The starting design is an antibody Fv modelled against bacterial archease, lying across a target helix and the loops nearby. Its residues carry the prefix H: (heavy) or L: (light) and are numbered sequentially along each chain; target residues have no prefix. All structures and changes in binding are computational predictions, unconfirmed by measurement.

Target: MERYRLFDHTADVGMELFGKSKQELFSNAAAALTDIIFGGPGKDGGVIYRFEVKSSDIEMLLVEYLSELSYIMQVKRLVPARFTIEFTGENHLACNVSGEKFDPSVHGYQTEVKTVTYHKLIVERNSDGSYYARVILDV

Starting design: VH: EVQLQQSGGELAKPGASVKMSCKSSGYTFTSYEMHWAKQAAGAGLEWIGYIYPGGGSTAYNAAFKGKATLAADKSSSTAYMAAAALTSEDSAVYYCARVDLYGLDYWGQGTTLTVSS VL: DVLMTQAPLTLPVSLGDQASISCRSSQALVFGNGNSYVEWYLQKPGQSPALLIYKTSNRASGVPDRFSGSGSGTDFTLKISRVEAEDLGVYYCFQDLYEVPTFGGGTKLEIK

A model of the two together, with the target as the first chain:
Amino acid sequence: MERYRLFDHTADVGMELFGKSKQELFSNAAAALTDIIFGGPGKDGGVIYRFEVKSSDIEMLLVEYLSELSYIMQVKRLVPARFTIEFTGENHLACNVSGEKFDPSVHGYQTEVKTVTYHKLIVERNSDGSYYARVILDV
Amino acid sequence: EVQLQQSGGELAKPGASVKMSCKSSGYTFTSYEMHWAKQAAGAGLEWIGYIYPGGGSTAYNAAFKGKATLAADKSSSTAYMAAAALTSEDSAVYYCARVDLYGLDYWGQGTTLTVSS
Amino acid sequence: DVLMTQAPLTLPVSLGDQASISCRSSQALVFGNGNSYVEWYLQKPGQSPALLIYKTSNRASGVPDRFSGSGSGTDFTLKISRVEAEDLGVYYCFQDLYEVPTFGGGTKLEIK
Repeated sequence: MERYRLFDHTADVGMELFGKSKQELFSNAAAALTDIIFGGPGKDGGVIYRFEVKSSDIEMLLVEYLSELSYIMQVKRLVPARFTIEFTGENHLACNVSGEKFDPSVHGYQTEVKTVTYHKLIVERNSDGSYYARVILDV
Repeated sequence: EVQLQQSGGELAKPGASVKMSCKSSGYTFTSYEMHWAKQAAGAGLEWIGYIYPGGGSTAYNAAFKGKATLAADKSSSTAYMAAAALTSEDSAVYYCARVDLYGLDYWGQGTTLTVSS
Repeated sequence: DVLMTQAPLTLPVSLGDQASISCRSSQALVFGNGNSYVEWYLQKPGQSPALLIYKTSNRASGVPDRFSGSGSGTDFTLKISRVEAEDLGVYYCFQDLYEVPTFGGGTKLEIK
């Protein structure tokens, strides 16, 4: 039932991610990033953004997916409440993100994430079909 | 289909105020920001500000703080821009535009404001 | 504010010519994900602006493939491989990466 674990890595922040499926892994990754940036999810305020990501492999897909979410959270100022992820091909996904606009009188901005890095990046599929990933964020 | 229909042209005297509207249809009004831009005759586009109708939050270009006021009426799916203390410098076409994640994907037809001498 | 400087201000062409419009920003328009976020808009005579390009190089829906965007950092380019009559008008670059979104000054594409 553990979705993710956060850890310090020198001056950066790391995420260990768990999922029973690729879809659950990516959903939990998005939740972890939201936790790092905002300290938790927002409410459903009716703001919806949709994006697609296509990559060469699952590790690259995860980094590009999280990097686009980081842009949505920090530049478009969305505090996510919910993610809907659809895998539309090998290493290709579409994501709907819903939530509310960031309001400094209501929301905290815990951590600025500069980059989702490739440092010590791994995505492993276990023999039972479940997934583990580790991602280091440059903060 | 997404449509943004702006109110008709305005003729105003210096010192007056005007309020123009942008009525939306074909999408959920409260789910997208509405942005406003000014285009004076023979000039380029200048960003004024936005309103998020769902939560009511706004942000403004510093050049338009105190000049422009943005509002939204959820029940009529209509965004408004008011401009006060008008001068000839305020004569322009004013556009509303919806923002999607990566761009201003639908624009109103523009409202022409003429401030006489 | 991020200044977006376009060149040329006026670009006279013959139909069928290749056209190239530049946009230079006063700050880098690269987010930490490595992507550059520049948009291009076309305003045809008597019309509202319309989105052509987003994320520097992606064409908006319905935009012909003769339009292409490129660039990184502070230097961005819009190219039209064969100018058609429907392409005439004023082109604006735009950034919404920093707190106050800004337009370039515009480039008028016209028949010489």

CDR-H3 and the light chain meet the helix between S67 and K76, while CDR-H1 and CDR-H2 face the loop residues G46, V47, R77 and K101. Each design is made from, and compared with, the best so far, called the parent.

What does H:L101V do? This CDR-H3 leucine nestles against Y49, I72 and K76, and its backbone hydrogen-bonds to K76. Predicted affinity is far lower, and no reliable pose emerges. The shorter, β-branched valine probably fits this hydrophobic patch poorly.

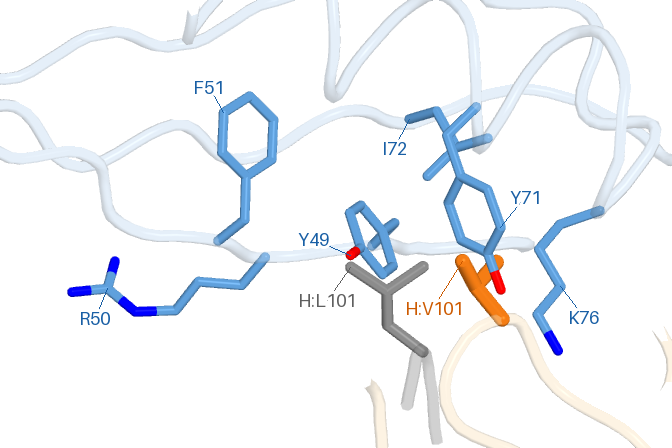
H:L101V beside Y49, I72 and K76, with the old side chain gray, the new one orange and the target blue. In every panel, a dashed line is a polar contact in that particular model; the discussion ignores those that don't recur across predictions.

How about H:L101I, at the same patch? Again predicted affinity is much lower, with the pose uncertain. Isoleucine matches leucine in size but branches nearer the backbone, which suggests that shape matters here.

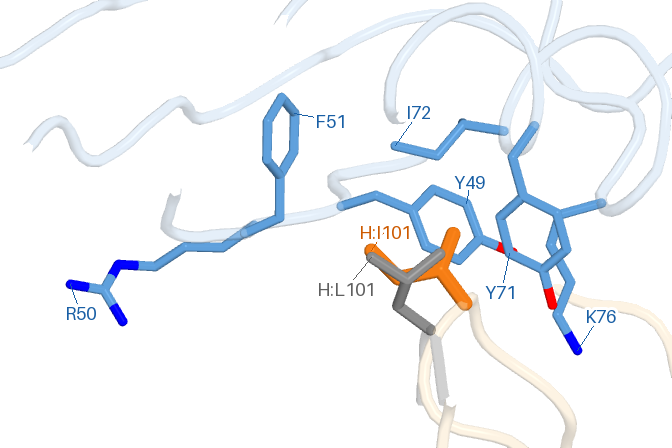
H:L101I near Y49, I72 and K76.

What follows from H:D100G/H:L101G/L:L97P? Besides that leucine, it replaces H:D100, which grazes Y49, and L:L97 in CDR-L3, which rests on V75. The design has far lower predicted affinity and cannot be placed reliably. The glycines remove packing and may loosen CDR-H3, though proline could contribute.

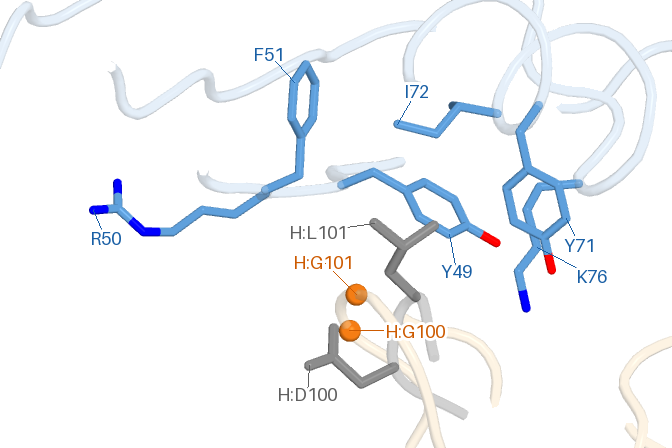
H:D100G/H:L101G near Y49, I72 and K76.

How does H:T30L/H:L101W/L:Y37M fare? H:T30 has no lasting contact, whereas L:Y37 in CDR-L1 hydrogen-bonds to E68 and lies against Y71. Predicted affinity is much lower, without a dependable pose. Tryptophan may crowd the leucine's patch, and methionine lacks the tyrosine's hydroxyl.

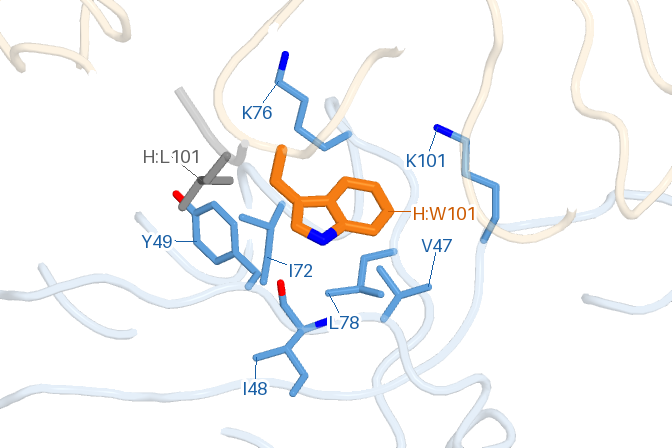
H:L101W among Y49, I72, K76 and L78.

What about H:S31N/H:Y52F/H:S57W/L:V100P? H:S31 hydrogen-bonds to the G46 backbone, H:Y52 leans on V47 and K101, H:S57 brushes K101, and L:V100 has no stable contact. Predicted affinity is higher, making this the parent. H:N31 keeps the bond and adds packing against G46, H:F52 retains K101, and H:W57 and L:P100 touch little. L:N33 trades packing against S67 for hydrogen bonds to it and the V116 backbone. These bonds may help, but no mutation can be credited alone.

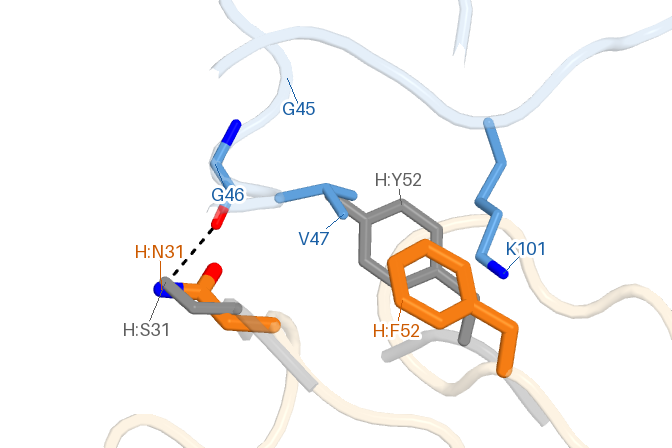
H:S31N/H:Y52F beside G46, V47 and K101.

Where does H:N31F/H:Y102P/L:F31Y/L:Y37L lead? H:N31 holds G46, and L:F31 covers S70, Y71 and V75. Both tyrosines hydrogen-bond to E68 and press against Y71, with H:Y102 also reaching F51. The result is far lower predicted affinity and no trustworthy pose. Removing both hydroxyls from the E68 carboxylate is a plausible cause.

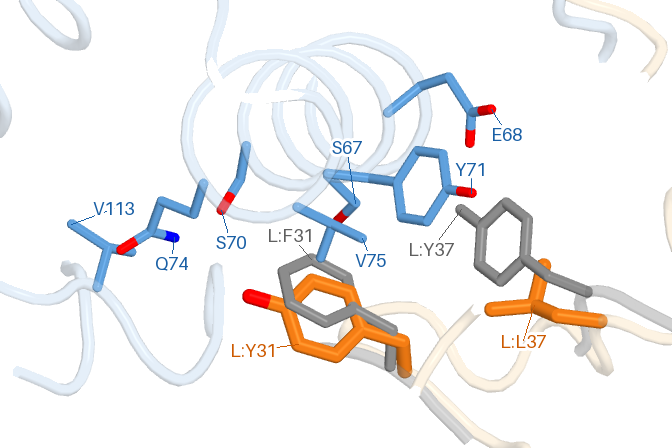
L:F31Y/L:Y37L laid onto the parent's pose, near E68, S70, Y71 and V75.

And H:N31S/H:W57G/L:F31Y? This changes the G46 contact, a tryptophan skimming K101, and the ring over the helix. Predicted affinity is lower. L:Y31 adds hydrogen bonds to S70, Q74 and the Y71 backbone, and L:N35 bonds to E68, but H:S31 loses the G46 packing and H:G57 makes no steady contact. The new bonds may not repay the cost of shedding water.

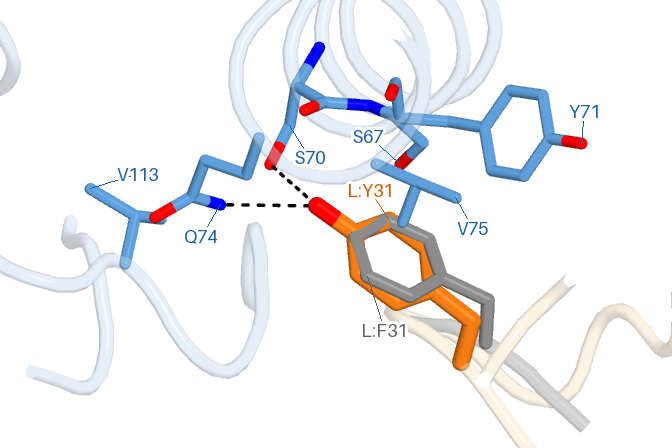
L:F31Y against S70, Y71, Q74 and V75.

What happens with H:E33D? This CDR-H1 glutamate lies along K101 and forms a salt bridge with it. With higher predicted affinity, the design becomes the parent. Aspartate keeps the bridge and gives up the packing; perhaps its shorter side chain holds the charge in place with less flexibility to lose.

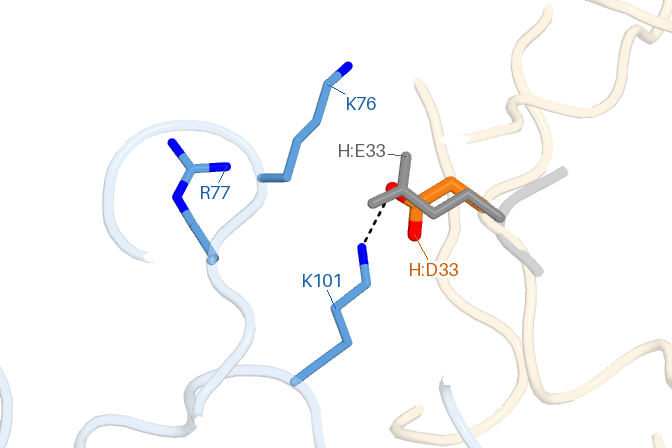
H:E33D near K76, R77 and K101.

What comes of H:L101G/L:Y37R/L:L97Y? The old residues meet the Y49 patch, E68 and Y71, and V75, respectively. Predicted affinity is far lower and the pose unresolved. Arginine could in principle pair with E68, but probably cannot offset an emptied patch and a lost ring.

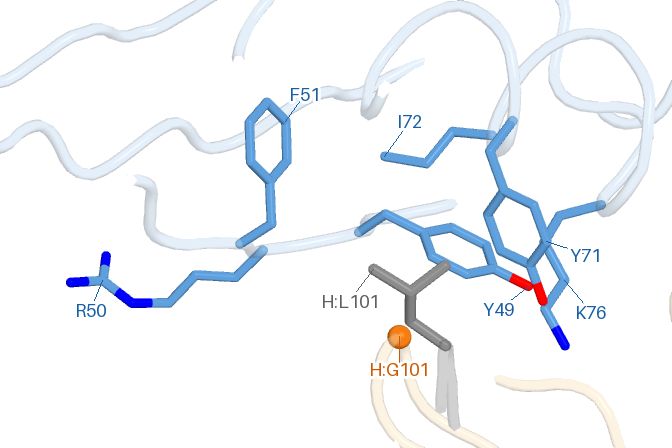
H:L101G near Y49, I72 and K76.

How does H:Y50G/H:D100G/L:G32S compare? In the parent these only graze the target: H:Y50 at R77, H:D100 at Y49, and L:G32 at K114 and T115. The design is lower in predicted affinity. L:S32 hydrogen-bonds to K114 and T115 and L:N35 to E68, while L:N33 loses its V116 bond. The contacts give no clear explanation, though the new glycines may make the heavy-chain loops floppier.

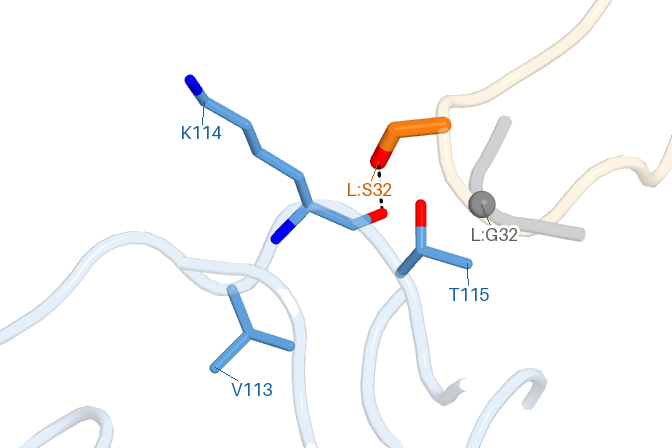
L:G32S beside K114 and T115.

What is the effect of H:G55L/H:V99A/L:V38L? Only H:V99 touches the target, lightly, at K76. Predicted affinity is higher, and all three mutations carry forward. H:L55 in CDR-H2 reaches D103 and L:L97 meets Y71, although H:L101 loses its backbone bond to K76. H:A99 and L:L38 make no lasting contact, so any contribution from them is probably indirect.

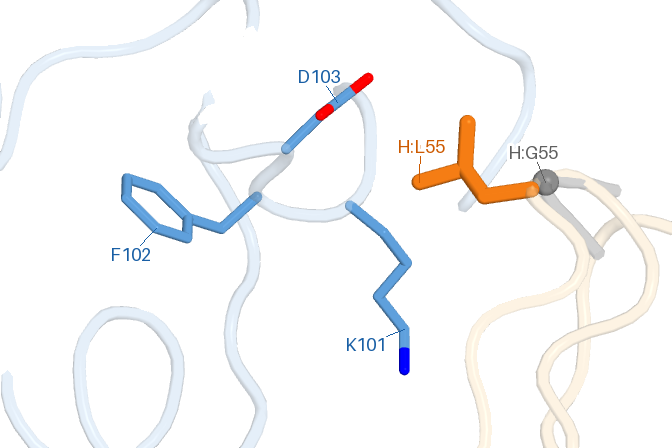
H:G55L near K101, F102 and D103.

What does H:N31L/H:L55V/H:Y102L/L:Y37I bring? H:N31 sits against G46 and V47, H:L55 against D103, and both tyrosines bond to E68. Here predicted affinity is much lower. H:L31 keeps the packing without the hydrogen bond, H:V55 still meets D103, H:L102 loses contact, and L:I37 retains only Y71. Leaving E68 without its tyrosine partners likely costs more than hydrophobic contact can return.

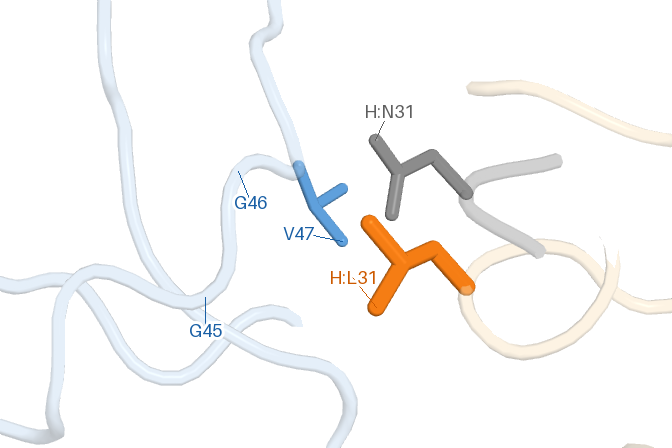
H:N31L beside G46 and V47.

How about H:F52Y/H:L101F/L:N33S/L:Y37F? H:F52 rests on K101, H:L101 fills its patch, L:N33 bonds to S67 and Y118, and L:Y37 to E68. Far lower predicted affinity follows. H:Y52 and L:S33 keep K101 and S67, but H:F101 leaves I72 for V47 and L78, L:F37 loses E68, and H:Y102 shifts from F51 toward Y49. A displaced CDR-H3 and the missing hydroxyl may both matter.

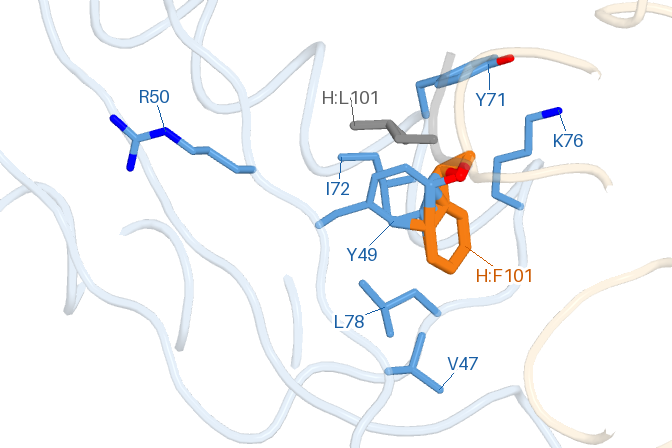
H:L101F among V47, Y49, I72, K76 and L78.

What happens under H:N31Y/H:D33W/H:W57Y/L:G32Q? H:N31 holds G46, and H:D33 now bridges to both R77 and K101; H:W57 skims R77 and F102, and L:G32 skims K114 and T115. Predicted affinity is much lower, with no credible pose. Replacing the acid with a bulky neutral ring probably suits this basic site badly.

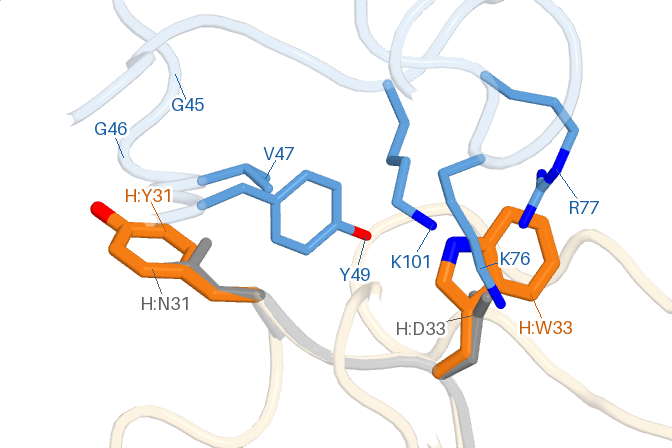
H:N31Y/H:D33W laid onto the parent's pose, near G46, R77 and K101.

And H:W57S/L:L38P/L:E99P? The tryptophan makes only its glancing contacts, and the light-chain residues have none that persist. Predicted affinity is higher, so this becomes the parent. None of the new residues engages the target, but H:F52 gains V47 as H:N31 loses it, and H:L55 gains K101. The prolines may steady the light-chain loops, though the contacts leave the cause open.

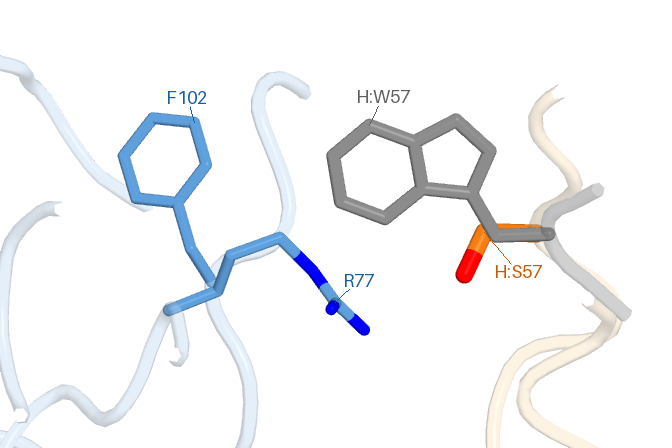
H:W57S near R77 and F102.

What does H:L55S do? The leucine lies against K101 and D103. Predicted affinity is about the same, and the parent stays. Serine only brushes D103, suggesting that leucine's packing at this charged edge adds little.

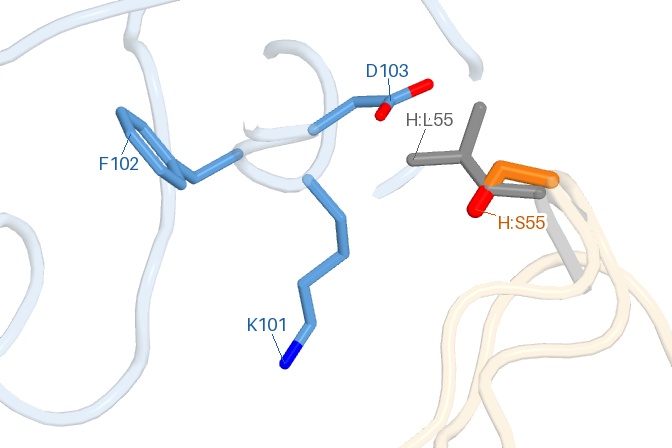
H:L55S near K101 and D103.

How does H:N31S/H:F52L/H:L55G turn out? These residues contact G46, then V47 and K101, then K101 and D103. Predicted affinity is lower. H:S31 keeps only its hydrogen bond, H:L52 loses V47, and H:G55 has no stable contact. Thinner packing across both loops is the likely reason.

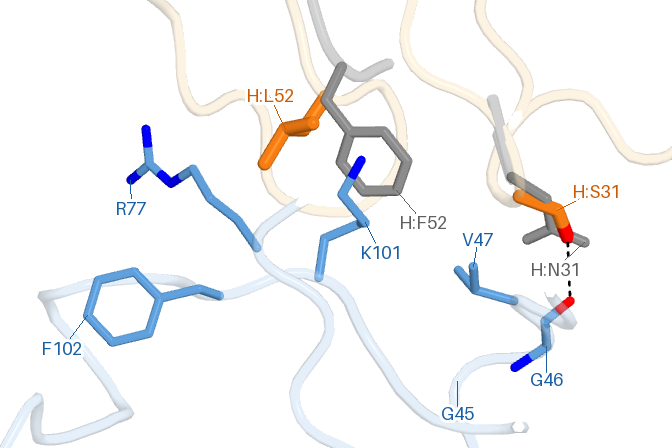
H:N31S/H:F52L near G46, V47 and K101.

The best design is the parent formed by H:W57S/L:L38P/L:E99P, with a confidently modelled interface and far higher predicted affinity than the start. In all, it carries H:S31N/H:E33D/H:Y52F/H:G55L/H:V99A/L:V38P/L:E99P/L:V100P.

Final design: VH: EVQLQQSGGELAKPGASVKMSCKSSGYTFTNYDMHWAKQAAGAGLEWIGYIFPGLGSTAYNAAFKGKATLAADKSSSTAYMAAAALTSEDSAVYYCARADLYGLDYWGQGTTLTVSS VL: DVLMTQAPLTLPVSLGDQASISCRSSQALVFGNGNSYPEWYLQKPGQSPALLIYKTSNRASGVPDRFSGSGSGTDFTLKISRVEAEDLGVYYCFQDLYPPPTFGGGTKLEIK

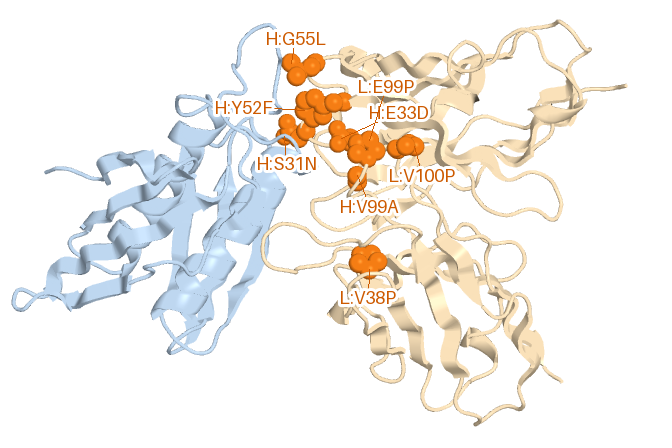
The final complex, with the target pale blue, the binder pale orange and side chains that differ from the start as orange spheres.

Against this target, the predictions favor leucine at H:101 for the patch formed by Y49, I72 and K76, and tyrosines at H:102 and L:37 to hydrogen-bond with E68. They favor aspartate at H:33 facing R77 and K101. The best model also pairs L:K55 with E68 and L:D96 with K76, though neither was varied. Around these, it uses asparagines at H:31 and L:33 for backbone bonds and aromatic rings at H:50, H:52 and L:31 for packing. H:55 accepts leucine or serine, and H:57 needs no bulk.

The predictions argue against β-branched, aromatic or glycine replacements at H:101, stripping E68 of its hydroxyl partners, or removing the acid at H:33. Extra hydrogen bonds do not guarantee higher predicted affinity. Only the preferences at H:101 and H:33 and the tolerance at H:55 rest on single mutations; the others are inferred from combinations.